# Designing a minibinder around a helical glutamate

A glutamate projects from a helix at the heart of this site, near a phenylalanine and a glycine-proline loop. The target is a fungal-type protein kinase domain-containing protein from Agaricomycetes, possibly just one domain of it. All structures and binding outcomes here are computed, not measured.

Target sequence: MPYDPTIQTEAQYVDNLGSSATEDKFHATYNGILAHWFPTSRGYIIDHQEPEYIIVRHAGGYRNPLLIVELKRPSKWTAAGQNEVLDDLQTYIEGQFKPTQYNTIYGVGGIGLYWMVCKMEKSGGPQPTLVLDWQNNIASDASYTQFQTIANLVYNII

Starting binder, 69 residues: QPPATPEEIARIQAKLRAAIRNIDSYSLEELQAIRYEAWYALFDFTEEELKVYLQFREALNRKKAREAQ

Here is the predicted structure of the unmutated complex.
Amino acid sequence: MPYDPTIQTEAQYVDNLGSSATEDKFHATYNGILAHWFPTSRGYIIDHQEPEYIIVRHAGGYRNPLLIVELKRPSKWTAAGQNEVLDDLQTYIEGQFKPTQYNTIYGVGGIGLYWMVCKMEKSGGPQPTLVLDWQNNIASDASYTQFQTIANLVYNII
Amino acid sequence: QPPATPEEIARIQAKLRAAIRNIDSYSLEELQAIRYEAWYALFDFTEEELKVYLQFREALNRKKAREAQ
Repeated sequence: MPYDPTIQTEAQYVDNLGSSATEDKFHATYNGILAHWFPTSRGYIIDHQEPEYIIVRHAGGYRNPLLIVELKRPSKWTAAGQNEVLDDLQTYIEGQFKPTQYNTIYGVGGIGLYWMVCKMEKSGGPQPTLVLDWQNNIASDASYTQFQTIANLVYNII
Repeated sequence: QPPATPEEIARIQAKLRAAIRNIDSYSLEELQAIRYEAWYALFDFTEEELKVYLQFREALNRKKAREAQ
């Protein structure tokens, strides 16, 4: 099932801005996608604490971070930029392990519309596990199906 | 894994602070070793000690990015 046409139209708009687009131009697209999967009706809050998004689930009186999103501008679509996203994502996840009750936190890295998923576990070592390697166009139908799998993994964190 | 002792935390915190102040005197390999050592105490850091760790991580990330150019 594809994302709402409005999300797809916004993604096309930012794609058309080209490689010189700044990171902030992508916030509306990512906000729309994150709100689709993690709405308040399911107990989620999207906490945008620049530079990263923190997806939080409220359950049983606890505020639990469980997904971190880090974005970079499209010009960072290089091997070095990909490593920077992963390094920043690890740093932000590490900062949330003390607040969260959960053993696992997922990370979504974005460079423009390119996206990837990793995870870290309190019980694991400091190296993240790759969950989904880089995919093109987070708003695409293919990415919808892949994010559905990721979202189900996140829903099952307990 | 048993909780980090106050002595271990103080030693790790001293390493983190030294690295932040003088990042270019450390190799990336040395910084990663400090990171891995800190990981096993991370959950026992106070909120202030966690902030120092995150400053160290940012410094490590910036150095790694500079060296990748």

Substitutions always refer to the binder. Each variant is made from the best design so far, initially the starting binder, and compared with it.

## 1. R35D/L42F/Y53P

Where does this variant land relative to the starting design?

Prediction: Far below it, with no reliable binding pose. All three original residues meet the target's glutamate, E94: R35 through a salt bridge, L42 through packing and Y53 through a hydrogen bond and packing. Aspartate could repel E94 and proline could distort helix 3, but their effects cannot be separated here.

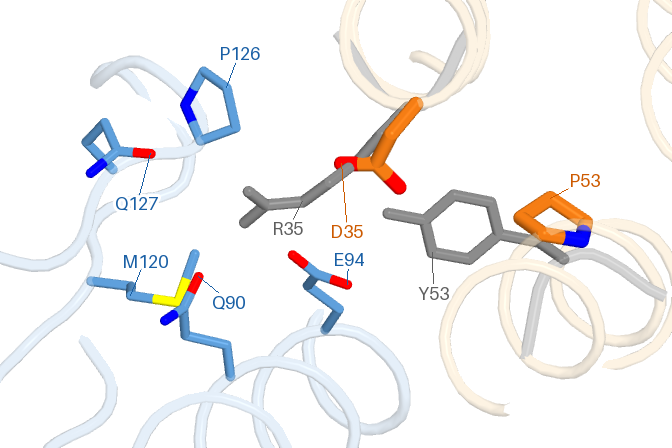
R35D and Y53P laid onto the earlier pose near target Q90, E94 and P126, with old side chains gray, new ones orange and target residues blue. The close-ups each come from a single predicted structure, whose polar contacts are dashed; the discussion ignores those that don't recur across predictions.

## 2. R35E/F43Y/N61Q

What binding outcome is expected from these substitutions?

Prediction: Likely much impaired, and the binder's placement is uncertain. Originally, F43 packs against target F97 and K122, while N61 hydrogen-bonds to target T91 and the D87 backbone. Another acid at position 35, facing target E94, is a plausible cause, though the other substitutions may contribute.

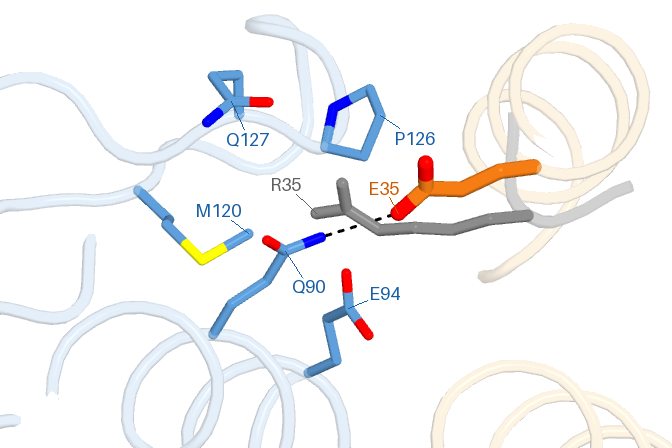
R35E with target Q90, E94 and P126.

## 3. Y36H/W39Q/L50Y

True or false: with these substitutions, the binder no longer binds as well.

Prediction: True; it binds far less well, without a dependable pose. Y36 normally contacts target P126 and Q127, and L50 rests against target K98. W39 lies among target E94, F97, M120, G125 and P126. Glutamine probably fills that largely nonpolar space poorly, but it is not tested alone.

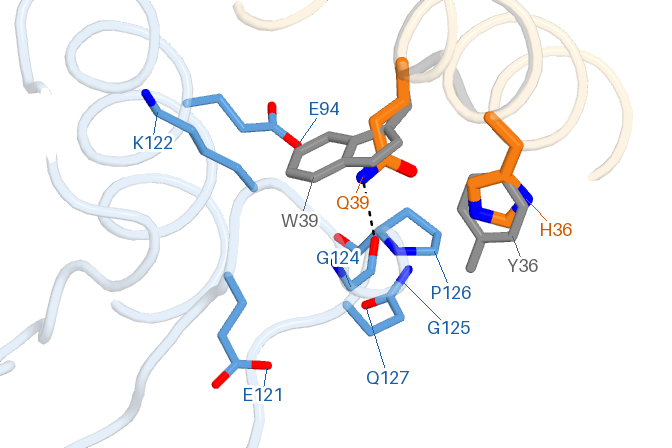
W39Q and Y36H with target E94, G124, P126 and Q127.

## 4. F45E

What's the binding verdict on F45E?

Prediction: Strongly unfavorable, with no convincing complex. F45, in the loop between binder helices 2 and 3, hydrogen-bonds to target K98 through its backbone. Glutamate could do the same, so this contact does not explain the result. The ring may help hold the loop in shape.

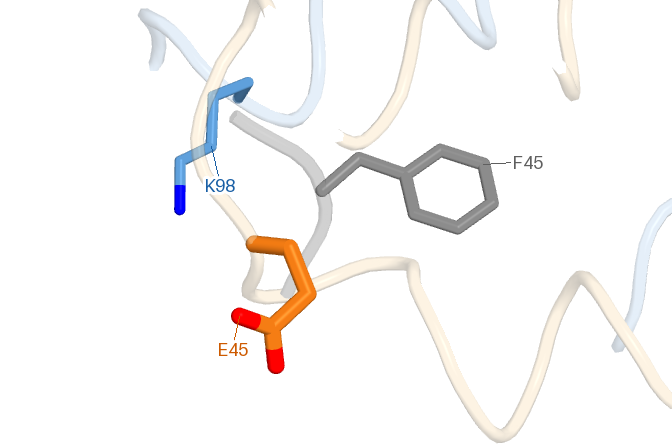
F45E with target K98.

## 5. Y53L

Would the binder bind better or worse after Y53L?

Prediction: Much worse, and it finds no settled position. Y53, on helix 3, both packs against target E94 and hydrogen-bonds to it. Leucine has neither the ring nor the hydroxyl, suggesting that nonpolar bulk alone is insufficient here.

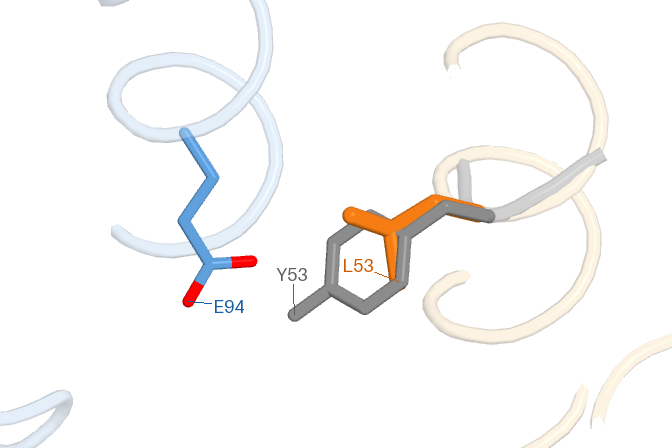
Y53L laid onto the earlier pose beside target E94.

## 6. K64E

Where does K64E land relative to the best design so far?

Prediction: Far below it. K64, late in helix 3, packs against target D87 and forms a salt bridge with it. Glutamate puts a negative charge beside that aspartate, probably turning attraction into repulsion. Binder L50 gains packing on target G95, apparently too little to compensate.

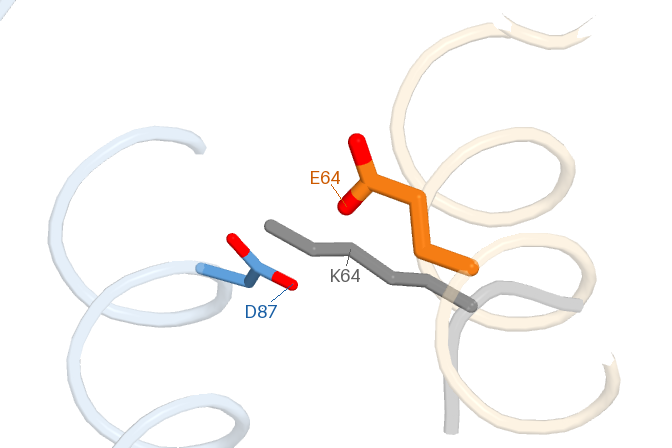
K64E with target D87.

## 7. L54K

How is L54K expected to affect binding?

Prediction: Binding is likely to be severely impaired, and the pose is unresolved. L54, on helix 3, lies against target G95. Glycine leaves the helix surface exposed, which probably suits a nonpolar partner better than a charged lysine.

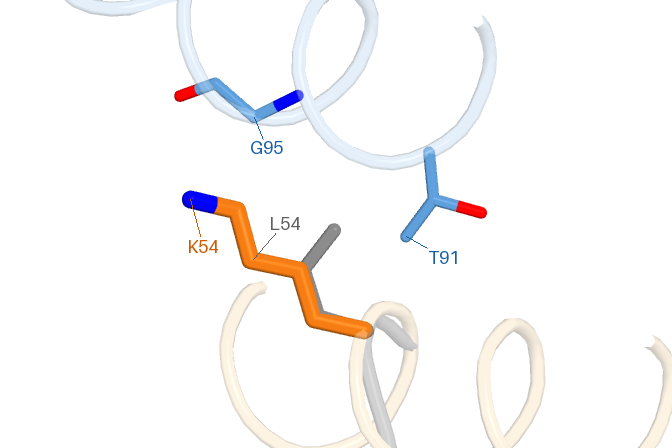
L54K laid onto the earlier pose near target T91 and G95.

## 8. L50Y

True or false: with L50Y alone, the binder binds less well.

Prediction: True, it binds less well. L50, early in helix 3, packs against target K98. Tyrosine keeps that contact, adds packing on target G95 and hydrogen-bonds to the backbone of target E94, F97 and K98. Binder L54 also gains packing on E94. These gains leave the decline unexplained, although accommodating the larger ring may carry a cost.

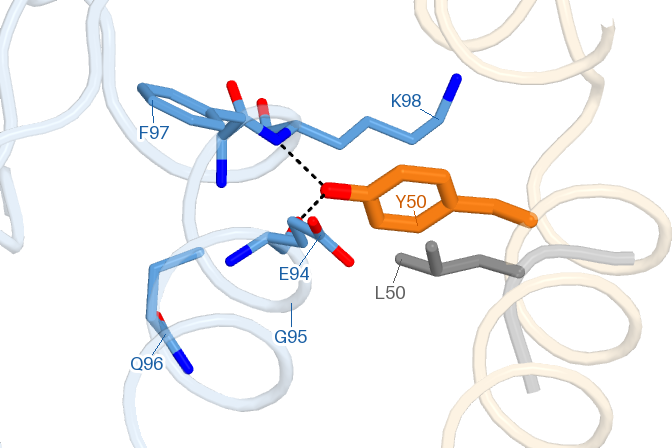
L50Y with target E94, G95, F97 and K98.

## 9. F43R

What's the verdict on F43R?

Prediction: Favorable, with stronger binding. F43, at the end of helix 2, packs against target F97 and K122, whereas arginine only grazes target K98. The contacts do not account for the gain; perhaps a flexible, polar side chain suits this edge of the interface. F43R is carried forward.

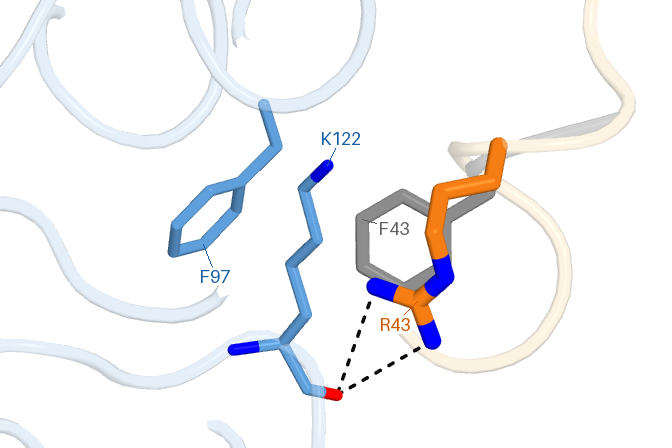
F43R with target F97 and K122.

## 10. R35H

Would the binder bind better or worse after R35H?

Prediction: Far worse, with no trustworthy placement. From helix 2, R35 forms a salt bridge with target E94 and hydrogen-bonds to target Q90 and the P126 backbone. Histidine is shorter and mostly neutral, so it probably cannot link the target's helix and loop in this way.

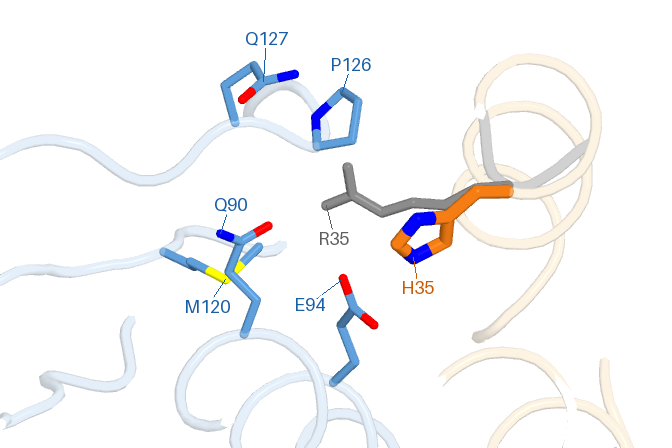
R35H laid onto the earlier pose near target Q90, E94 and P126.

## 11. A14G/A38G/W39F

Where does this variant stand against the best design so far?

Prediction: Above it. Positions 14 and 38, in helices 1 and 2, make no lasting target contact before or after. F39 keeps tryptophan's packing against target E94, F97, M120, G125 and P126, but loses the hydrogen bond to the G124 backbone. Binder Y40 gains packing on P126, while binder R57 loses a hydrogen bond to target Q90.

The smaller ring may let helix 2 settle against the target loop, but the glycines could also matter, so no single substitution earns the credit. All three are carried forward alongside F43R.

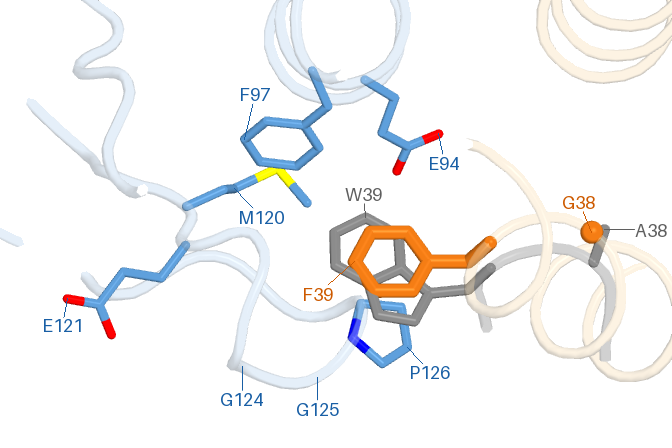
W39F and A38G with target E94, F97, M120 and P126.

## 12. L42F

What outcome is expected from L42F alone?

Prediction: Binding is likely to be greatly weakened. L42, on helix 2, packs against target E94. Phenylalanine contacts target F97 instead, and binder R57 regains its hydrogen bond to target Q90. The bulkier ring may fit poorly around E94, even with an aromatic partner nearby.

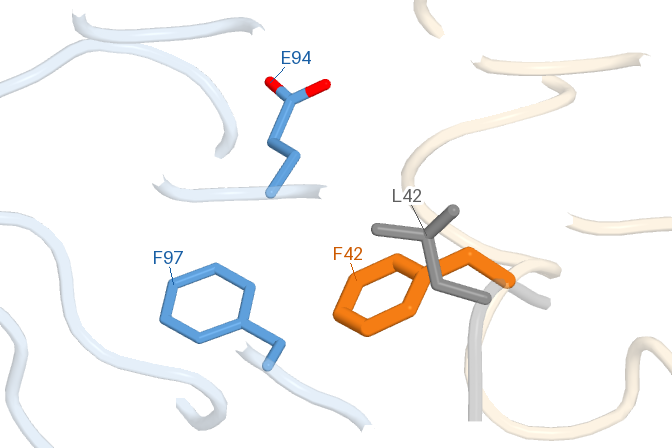
L42F with target E94 and F97.

## 13. L54K

True or false: made in the updated design, L54K weakens binding.

Prediction: True, by a wide margin. This time lysine gives up leucine's contact with target G95, forming a salt bridge with target E52 and packing against target Y92. Binder F39 also loses contact with target M120. As in variant 7, lysine appears to be a poor replacement for snug nonpolar packing.

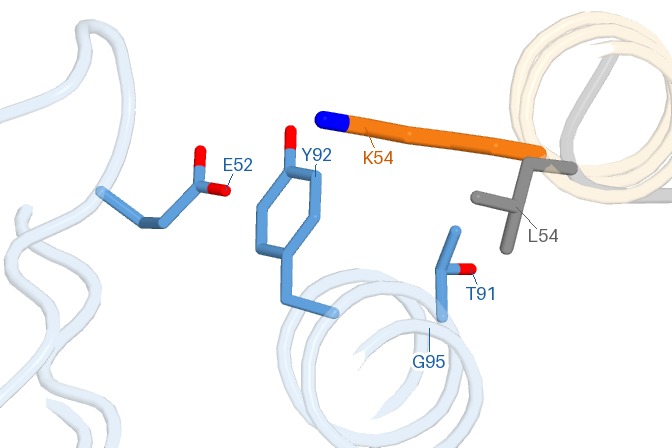
L54K with target E52, Y92 and G95.

## 14. N61I

What's the binding verdict on N61I?

Prediction: Unfavorable, with much weaker binding. Isoleucine still packs against target D87 but cannot make asparagine's hydrogen bonds to target T91 and the D87 backbone. Binder R57 picks up a hydrogen bond to T91, yet binder K64 and A65 lose their packing on target D87 and E84, respectively. Asparagine may therefore anchor this end of helix 3.

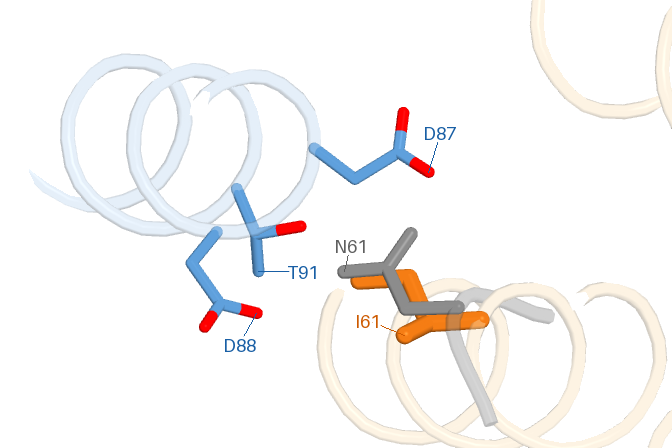
N61I with target D87, D88 and T91.

## 15. R35K/F45L/L50M

Would the binder bind better or worse after these substitutions?

Prediction: Much worse, and no clear binding arrangement emerges. Lysine keeps the charge of R35 but lacks its branched hydrogen-bonding tip, which reaches target Q90, E94 and P126. The other substitutions alter both residues that meet target K98. Each is chemically conservative, and the responsible change cannot be identified.

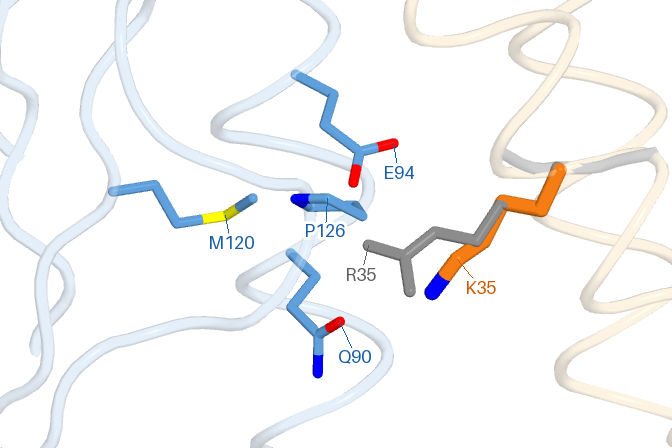
R35K laid onto the earlier pose near target Q90, E94 and P126.

## 16. Y40R/L54A/R57E

Where does this variant land relative to the best design so far?

Prediction: Far below it, in a different pose. R40 forms a salt bridge with target D133, replacing tyrosine's packing on target P126. A54 has no steady contact where leucine covered target G95. E57 hydrogen-bonds to target Q127, whereas arginine packed against target T91 and paired with E94. Charge reversal beside E94 may drive the shift, but it is not isolated.

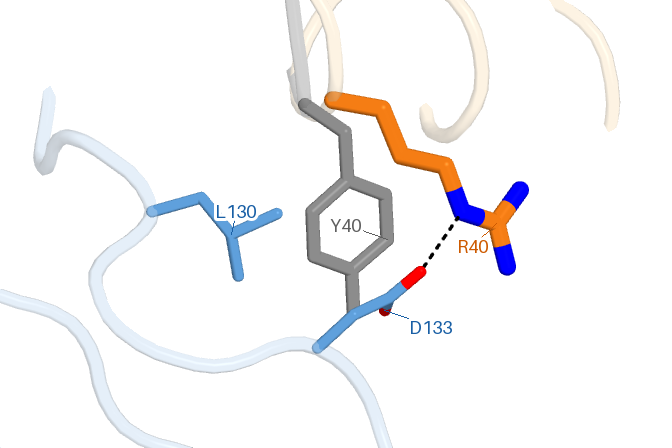
Y40R near target L130 and D133, with the old binder laid onto the variant's pose.

## What the target wants from a binder

The best design overall is variant 11, carrying A14G/A38G/W39F/F43R. It is predicted to bind far better than the starting design, with a confidently modelled interface in which binder R43 packs against target K122.

Final sequence: QPPATPEEIARIQGKLRAAIRNIDSYSLEELQAIRYEGFYALRDFTEEELKVYLQFREALNRKKAREAQ

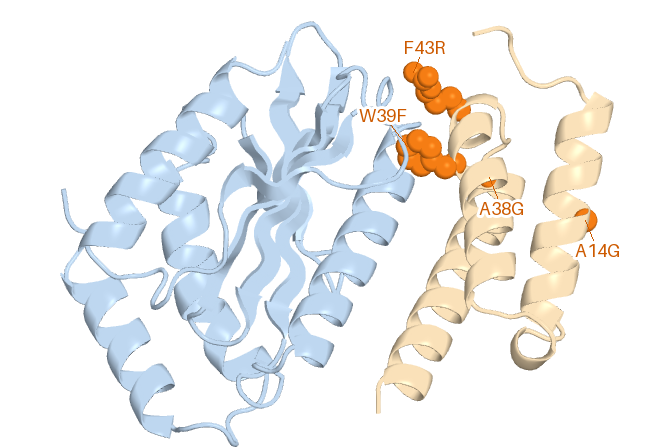
The whole final complex, with the target pale blue, the binder pale orange and side chains that differ from the start as orange spheres.

The predictions favor surrounding target E94 with arginine at binder position 35, leucine at 42 and hydrogen-bonding tyrosine at 53. Binder R57 adds a salt bridge to E94, though it is never changed alone. Around the target's P126 loop, the favored design has aromatic residues at binder positions 36, 39 and 40, with phenylalanine at 39 also reaching target F97 and M120.

Elsewhere on the binder, the predictions favor arginine over phenylalanine at 43, phenylalanine at 45, and leucines at 50 and 54 against target K98 and G95. Near target D87, they favor hydrogen-bonding asparagine at 61 and positively charged lysine at 64.

They disfavor acids facing target E94 or D87, larger rings at binder positions 42 and 50, lysine at 54, and purely nonpolar replacements at 53 and 61. New contacts alone are no guarantee of better predicted binding.